Biochemist: The target is the EngA-type G domain of the GTPase Der from Caldicellulosiruptor saccharolyticus, and the binder is a nanobody.

The target sequence is: PTVAIVGRPNVGKSTLFNRLIGERRAIVDDTPGITRDRIVGETEWRGITFNVIDTGGIEPYSEDIILKQMRRQAQFAIDMSDVIIFMVDGKTGLTDADREVANMLRVSKKPIVLAVNKIDNISEQPIIYEFYELGLSDPIPMSAEHGSGVGDVLDAVVSYFDKVG

The starting design is: QVQLVETGGGLVQAGGSLRLSCAASGNIGGVLLNGWYRQAPGKQRELVAAISGTGKIFYADSVQGRFTISRDNAKNAVYLQMNSLTPEDTAVYFCNAILRSEDGPNPPLKYWGQGTQVTVSS

This is the structural model for those sequences.
Amino acid sequence: PTVAIVGRPNVGKSTLFNRLIGERRAIVDDTPGITRDRIVGETEWRGITFNVIDTGGIEPYSEDIILKQMRRQAQFAIDMSDVIIFMVDGKTGLTDADREVANMLRVSKKPIVLAVNKIDNISEQPIIYEFYELGLSDPIPMSAEHGSGVGDVLDAVVSYFDKVG
Amino acid sequence: QVQLVETGGGLVQAGGSLRLSCAASGNIGGVLLNGWYRQAPGKQRELVAAISGTGKIFYADSVQGRFTISRDNAKNAVYLQMNSLTPEDTAVYFCNAILRSEDGPNPPLKYWGQGTQVTVSS
């Protein structure tokens, strides 16, 4: 199974990716002309192995406005993955770009895990309820930096593997 | 069009109980979230309790253990049982709903009731 991480720049996609991949990060080969991107890795949760894609790495140097980048990354995730982690920023709150990507994800009917990142304090939990406006799955609070809630996100992700048939 | 109507507010002595009801009328899609908010004079509206379409429940710290949110899907109604009320619970209480659009892929629609006054005397 393949899982893609989608979200605005600086929402924490690469932080979550690196945490999930850990010691198995892609290695940049020093051989001239060969460079391995660190956008795909393999990980395991509860004995289930799957691939992870950080969609932010698809167009690292794009000069397009943020919304255009997010739309292409979302479409790539829709086309190439079995489950999508849509990552939103709990400190910034819901943005128009998030709404646009949510519309694409909702139409796709792909399994979506909605992760609200940057929730460092349980008392900050009320903000996650703003994200129900996206019309996706129940929002799951997490902190990619500190690791809290990541297990809940991964539990939701692997739960879809049995239902993806 | 959807309308939310709150009932059950009123005046109660400290330590008492009230049960708020929120009935949804109109042609609705699926429920994503029902919530109760409150706004005391001079303060910002705050979330008090919420229940998702899948049954996940939230309570603000200030009401945890005293308030209970529930939903009756057959009646399109949401309830807030408020026990052990204190004067600090005095506020206008608003119900809120986030509903799927009838057209499936369209964005959800967000609705607010007009509010019902809860006054707790000491």
């Amino acid at each position: 199974p393949t899982v893609a991480i989608v979200g605005r720049p600086n929402v924490g996609k690469s932080t979550l990716f690196n945490r999930l991949i850990g010691e198995r990060r892609a290695i940049v080969d020093d051989t001239p002309g060969i460079t391995r991107d660190r956008i795909v890795g393999e990980t395991e949760w509860r004995g289930i192995t799957f691939n992870v894609i950080d969609t932010g790495g698809i167009e690292p140097y794009s000069e397009d406005i943020i919304l255009k980048q997010m739309r292409r990354q979302a479409q790539f995730a829709i086309d190439m993955s079995d489950v999508i982690i849509f990552m939103v920023d709990g400190k910034t709150g819901l943005t128009d770009a998030d709404r646009e990507v949510a519309n694409m994800l909702r139409v796709s009917k792909k399994p979506i895990v909605l992760a609200v990142n940057k929730i460092d304090n349980i008392s900050e939990q009320p903000i996650i309820y703003e994200f129900y406006e996206l019309g996706l799955s129940d929002p799951i609070p997490m902190s990619a930096e500190h690791g809290s809630g990541v297990g809940d996100v991964l539990d939701a992700v692997v739960s879809y593997f049995d239902k993806v048939g | 069009q959807v309308q939310l109507v709150e009932t059950g507010g009123g005046l109660v002595q400290a330590g008492g109980s009230l049960r708020l009801s929120c009935a949804a009328s109109g042609n609705i899609g699926g429920v994503l979230l029902n919530g109760w908010y409150r706004q005391a004079p001079g303060k910002q509206r705050e979330l008090v309790a919420a229940i998702s379409g899948t049954g996940k429940i939230f309570y603000a710290d200030s009401v945890q253990g005293r308030f209970t949110i529930s939903r009756d899907n057959a009646k399109n109604a949401v309830y807030l049982q408020m026990n052990s009320l204190t004067p600090e619970d005095t506020a206008v209480y608003f119900c809120n709903a986030i509903l799927r659009s009838e057209d499936g892929p369209n964005p959800p629609l967000k609705y607010w009731g007009q509010g019902t006054q809860v006054t707790v005397s000491s």

How does it sit?

Structural biologist: All structures and binding effects here are computed from models, with nothing measured. Numbering runs sequentially along each chain, without an antibody scheme.

The binder's L33 in CDR1, L47 in the framework, and S52 and F58 in CDR2 lie against a helical patch formed by the target's P126, Y129 and Y132. Binder T54 hydrogen-bonds to target D138. In CDR3, I98 touches the target's Y132 and E133, P108 rests against E133, L134 and G135, and K110 forms a salt bridge with E133. Binder R100 hydrogen-bonds to the backbone of target G135, and the backbone of P105 to target R106.

Biochemist: Does P105->L weaken the predicted interaction?

Structural biologist: No, it tightens in the model. This CDR3 position keeps its backbone hydrogen bond to target R106, and binder K56 gains contact with target D138. Leucine adds no steady contact of its own here, so releasing proline's backbone constraint may let the loop settle better. This variant becomes the current lead.

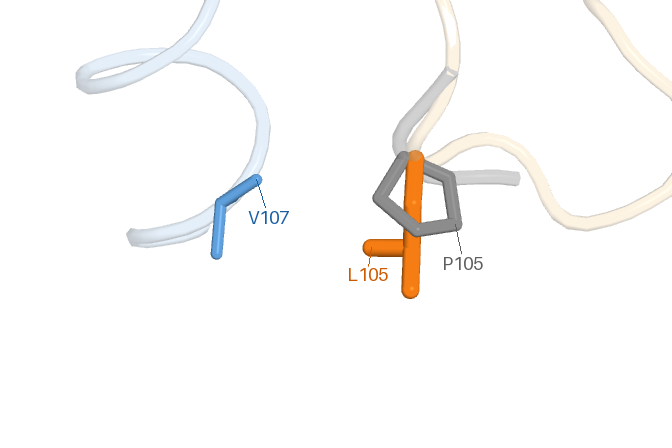
P105->L near target V107, with the old side chain in gray, the new one in orange and target residues in blue. These views use one predicted model apiece and draw its polar contacts as dashes; the description keeps to bonds found in a majority of the models.

Biochemist: Would you label L33->F a gain, a loss or neutral for binding?

Structural biologist: A predicted loss. Phenylalanine at this CDR1 position touches the target's Y129 and Y132, just as leucine does. An aromatic ring might seem a natural partner for tyrosines, but it finds nothing new, and its bulk may be harder to accommodate. L33 stays.

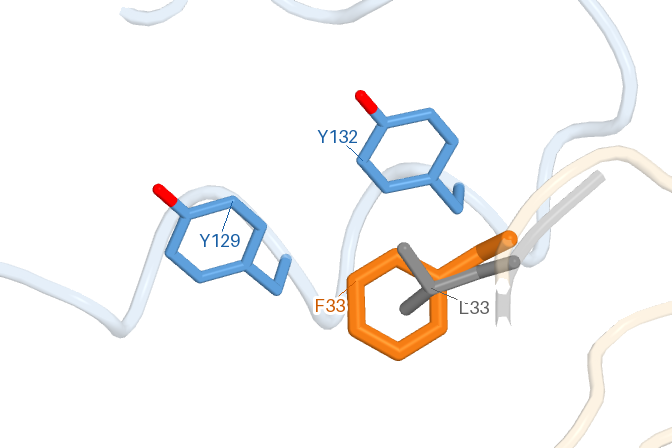
L33->F beside the target's Y129 and Y132.

Biochemist: Is F58->V + N106->E affinity-enhancing, affinity-reducing or affinity-neutral?

Structural biologist: Affinity-reducing, by prediction. In CDR2, valine keeps the contact with target Y129 but no longer reaches P126, and binder K56 loses target D138. In CDR3, glutamate only grazes target R106, as asparagine does, so the opposite charges yield no salt bridge. Either mutation could be responsible, and neither is kept.

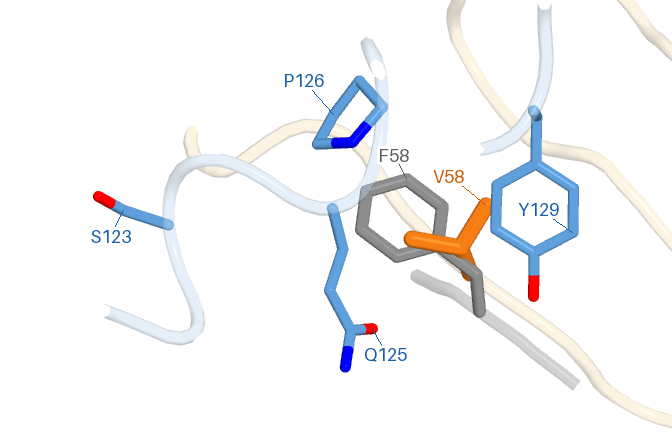
F58->V with the target's S123, Q125, P126 and Y129.

Biochemist: Does G29->F + N106->G loosen the modelled complex?

Structural biologist: No, it is predicted to tighten. Binder position 29, in CDR1, has no steady target contact before or after. At binder position 106, asparagine's glancing touch gives way to a hydrogen bond from the glycine backbone to target R106, and binder L32 gains contact with target G135. Glycine may permit a more suitable loop conformation, though this trial cannot divide the credit. Both mutations join the current lead.

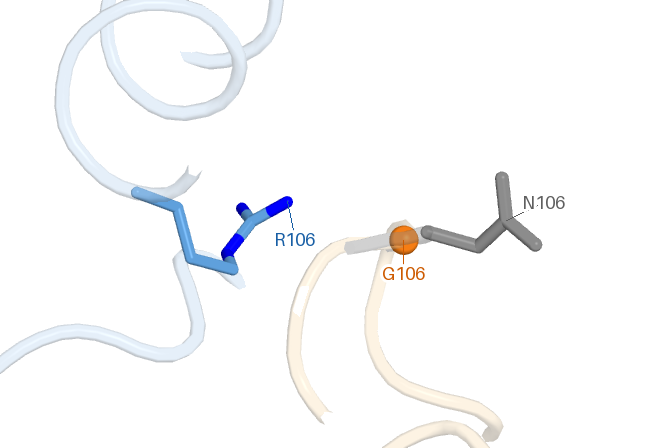
N106->G next to target R106.

Biochemist: Gain, loss or neutral for F58->L?

Structural biologist: Loss, in the prediction. In the current lead, F58 lies against target Y129, while leucine touches both Y129 and P126. The contacts alone don't explain the decline, although a flat ring may suit this surface better than a branched chain. F58 stays.

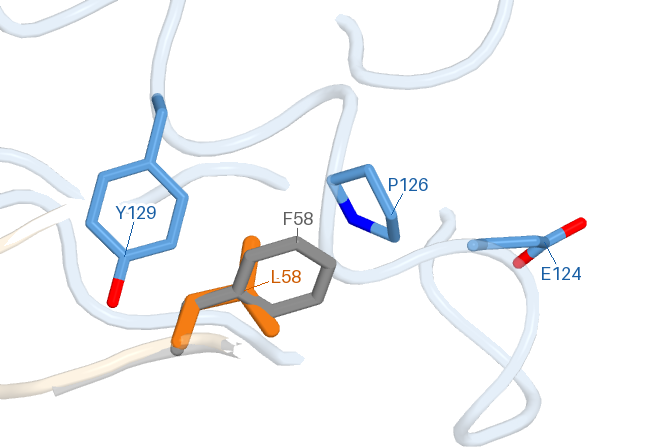
F58->L with the target's E124, P126 and Y129.

Biochemist: How do you categorise S52->H for affinity?

Structural biologist: Strongly affinity-reducing, as computed. Serine in CDR2 sits against target Y132, and with histidine the model finds no convincing placement for the binder. That leaves no new contacts to interpret, but the ring may be too large for the space. Serine is retained.

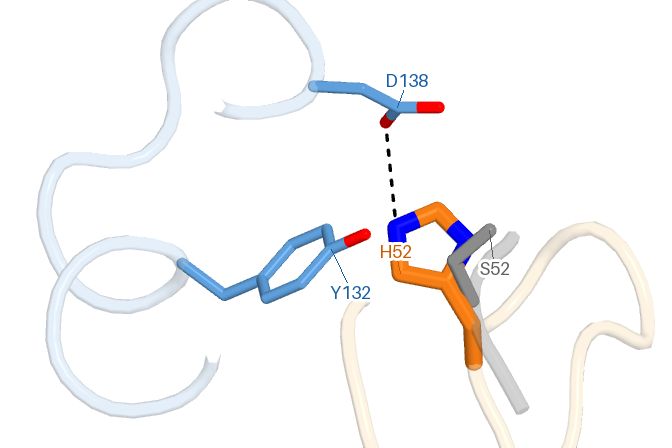
S52->H near the target's Y132 and D138.

Biochemist: Does G106->L weaken the interaction?

Structural biologist: Yes, it is expected to. The backbone hydrogen bond to target R106 disappears, leucine merely brushes that arginine, and binder L32 loses target G135. The contacts that arrived with G29->F + N106->G vanish although F29 remains, which suggests they depend on the glycine. The current lead is unchanged.

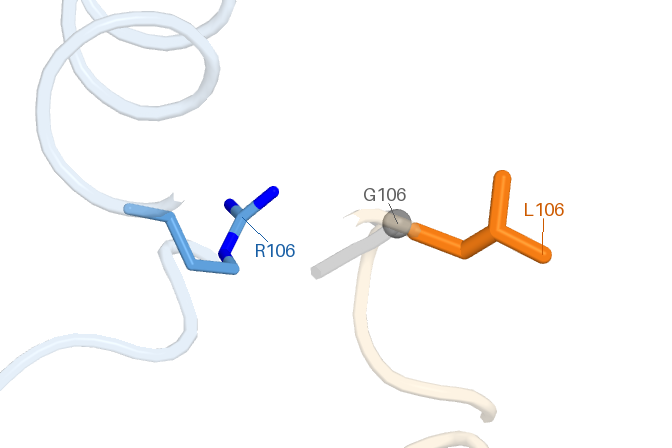
G106->L beside target R106.

Biochemist: And your label for G106->Y?

Structural biologist: A large predicted loss. Tyrosine could in principle stack against an arginine, but it hardly meets target R106, and the backbone bond goes. Target G135 also loses its contact with binder L32 and its hydrogen bond from R100. The bulky ring seems to disturb more of CDR3 than leucine does, so glycine stays.

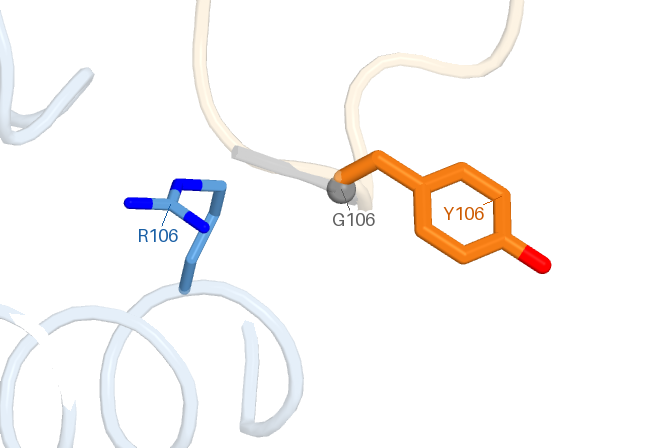
G106->Y beside target R106.

Biochemist: Which affinity category does I98->Q fall into?

Structural biologist: Affinity-reducing, according to the model. Isoleucine in CDR3 fits against the target's Y132 and E133, whereas glutamine only skims them. A branched hydrophobic group probably covers the tyrosine ring and glutamate's carbon chain better than a flexible polar one. I98 is kept.

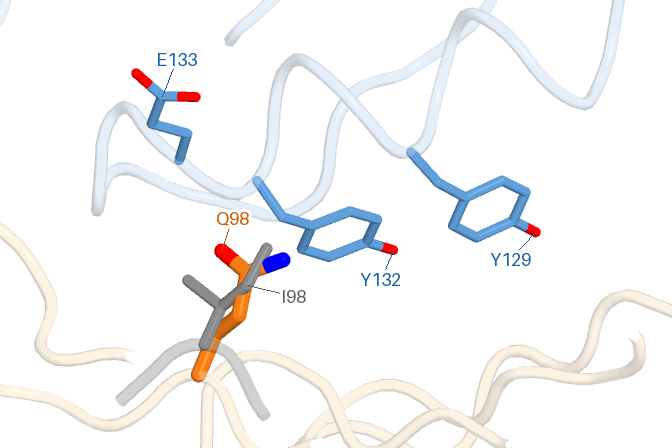
I98->Q with the target's Y129, Y132 and E133.

Biochemist: Does L105->V weaken binding?

Structural biologist: No, predicted binding is essentially unaffected. The backbone bond to target R106 survives. Leucine in the current lead touches target K109, while valine leans on R106 and V107 instead, and binder T54 loses its packing against target D138. These changes appear to balance out, and leucine stays.

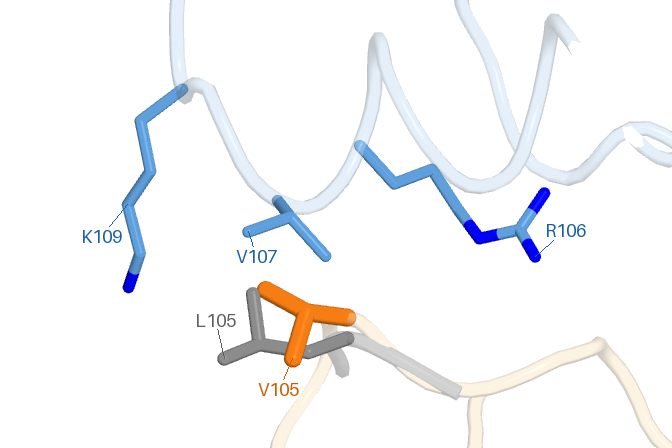
L105->V among the target's R106, V107 and K109.

Biochemist: Is P108->F a gain, a loss or neutral?

Structural biologist: A large computed loss. Proline nestles against the target's E133, L134 and G135, where a helix runs into a loop. With phenylalanine, no reliable bound arrangement emerges. Proline probably both fits this spot and braces CDR3, and a big ring could spoil either role. It isn't adopted.

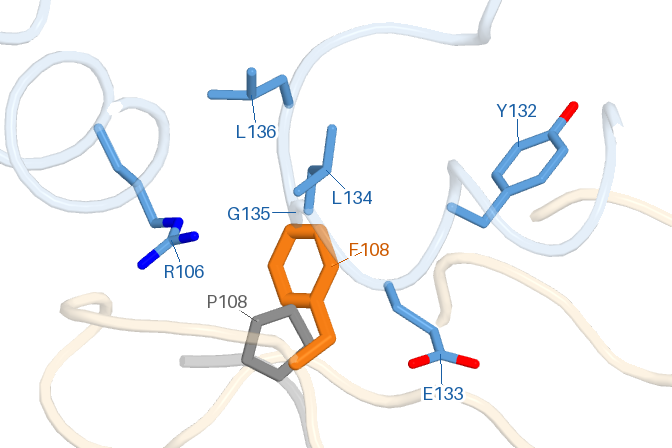
P108->F, laid onto the earlier design's pose, with the target's R106 and Y132 through L136.

Biochemist: How would you classify L105->I?

Structural biologist: Affinity-neutral, in the model. Isoleucine trades target K109 for V107 and preserves the backbone bond to R106. Together with the valine result, this suggests that the exact shape of the aliphatic side chain matters little here. The current lead keeps leucine.

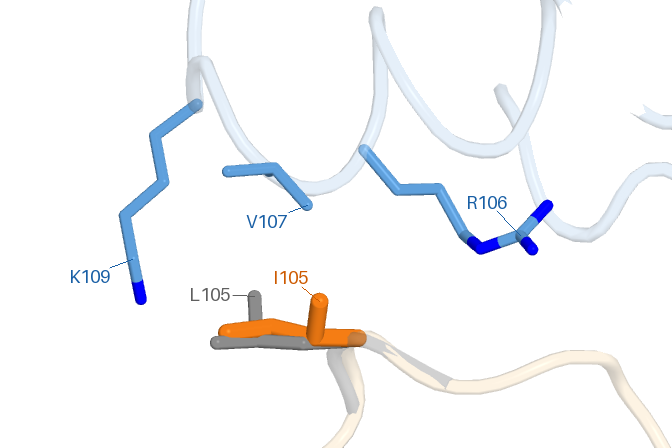
L105->I among the target's R106, V107 and K109.

Biochemist: Does S52->R weaken the interaction?

Structural biologist: Yes, and the predicted weakening is large. Arginine keeps serine's contact with target Y132 and adds hydrogen bonds to Y129 and Y132, while binder A50 gains Y129. However, binder T54 and K56 lose their packing against target D138, and L32 loses target G135. As with histidine, a larger residue seems not to fit, here apparently displacing its neighbours. S52 stays.

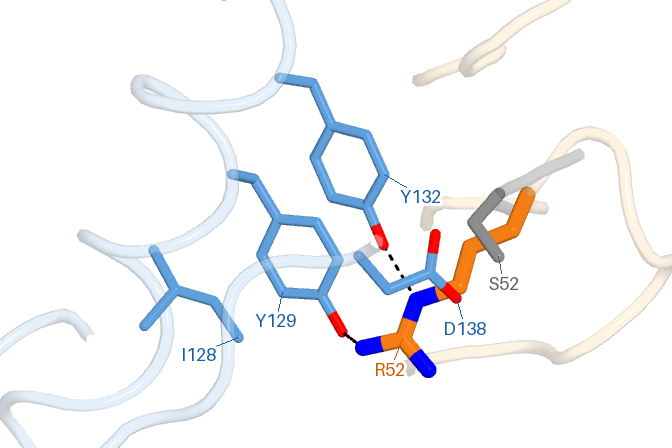
S52->R with the target's I128, Y129, Y132 and D138.

Biochemist: What label goes on L33->G?

Structural biologist: A predicted gain. Leucine lies against the target's Y129 and Y132, while glycine scarcely meets Y129. Yet the backbones of binder N34 and G35 now hydrogen-bond to Y129, and framework Y37 settles against it, while F58 gives up that contact. Removing the side chain apparently lets the target's tyrosine reach the binder's backbone, which also fits phenylalanine's poorer showing at this position. This variant becomes the current lead.

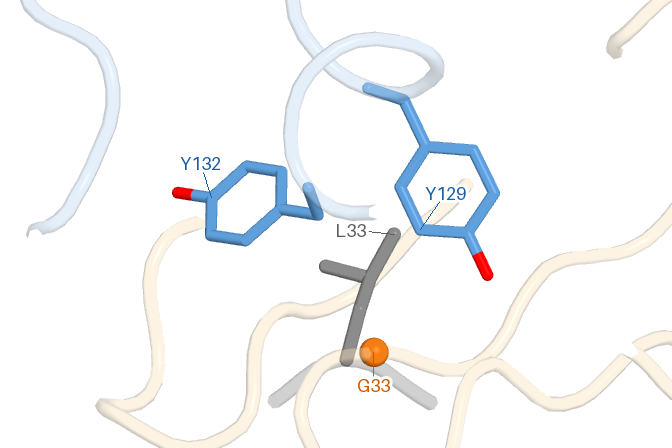
L33->G beside the target's Y129 and Y132.

Biochemist: Is G35->F + L105->A enhancing, reducing or neutral for affinity?

Structural biologist: Sharply reducing, by prediction. In CDR1, F35 touches the target's Y129 and Y132, but the backbone bonds from binder positions 34 and 35 to Y129 vanish, as does Y37's contact. Binder F58 shifts from target I128 to Y129, and S52 gains a hydrogen bond to target D138. In CDR3, alanine keeps the backbone bond to target R106 and touches V107 instead of K109. I suspect the ring fills the space Y129 occupies, but neither mutation is tested alone. Both are dropped.

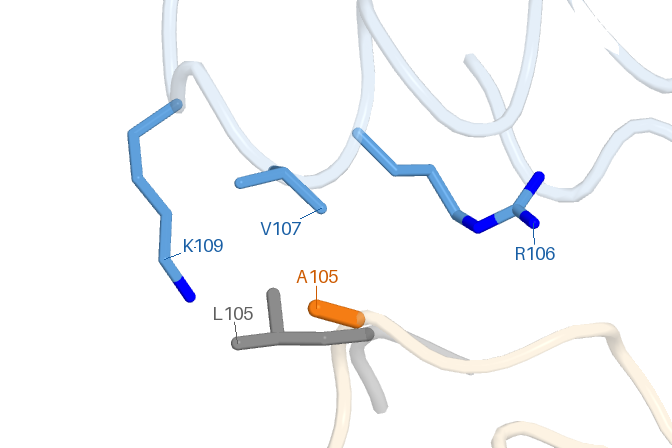
L105->A with the target's R106, V107 and K109.

Biochemist: Does F58->N weaken the interaction?

Structural biologist: Yes, the model says it does. In the current lead, F58 spans the target's Q125, P126, I128 and Y132, while asparagine reaches only Q125. Binder N96 gains contact with target Y129, but that seems not to compensate. A small polar group probably cannot cover this largely hydrophobic patch, so F58 stays.

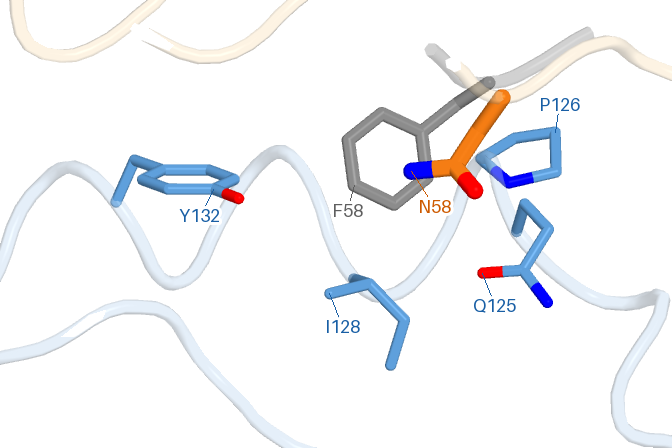
F58->N with the target's Q125, P126, I128 and Y132.

Biochemist: Which design comes out best overall?

Structural biologist: The one carrying G29->F + L33->G + P105->L + N106->G. Its predicted binding is far better than the starting design's, and its interface is modelled with confidence.

Its sequence is: QVQLVETGGGLVQAGGSLRLSCAASGNIFGVLGNGWYRQAPGKQRELVAAISGTGKIFYADSVQGRFTISRDNAKNAVYLQMNSLTPEDTAVYFCNAILRSEDGLGPPLKYWGQGTQVTVSS

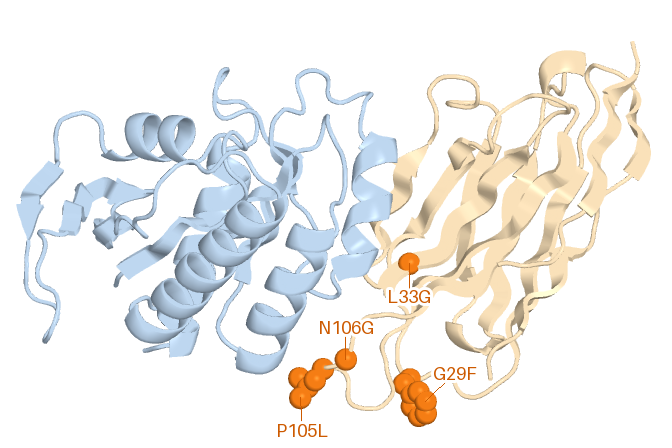
The whole final complex, with the target in pale blue, the binder in pale orange and side chains that differ from the start as orange spheres.

Biochemist: So what does this target want from a binder?

Structural biologist: The predictions favor room for the target's Y129. With glycine at binder positions 33 and 35, it hydrogen-bonds to the N34 and G35 backbones and to N96, surrounded by the binder's Y37, L47, A50 and I98. Around target Y132, they favor a small residue at binder position 52, an aromatic ring at 58 and a branched hydrophobic side chain at 98.

In CDR3, they favor glycine at 106 and leucine, valine or isoleucine at 105, with both backbones bonding to target R106, and proline at 108 against the target's E133 to G135. Binder K110 pairs with target E133, R100 bonds to G135 and T54 to D138, though none of those three is varied. F29 has no demonstrated role.

The models argue against added bulk at binder positions 33, 52, 106 and 108, and probably 35, and against smaller residues at 58 or a polar one like glutamine at 98. New side-chain contacts are no guarantee of improvement, and here the predictions often favor letting the target reach the binder's backbone.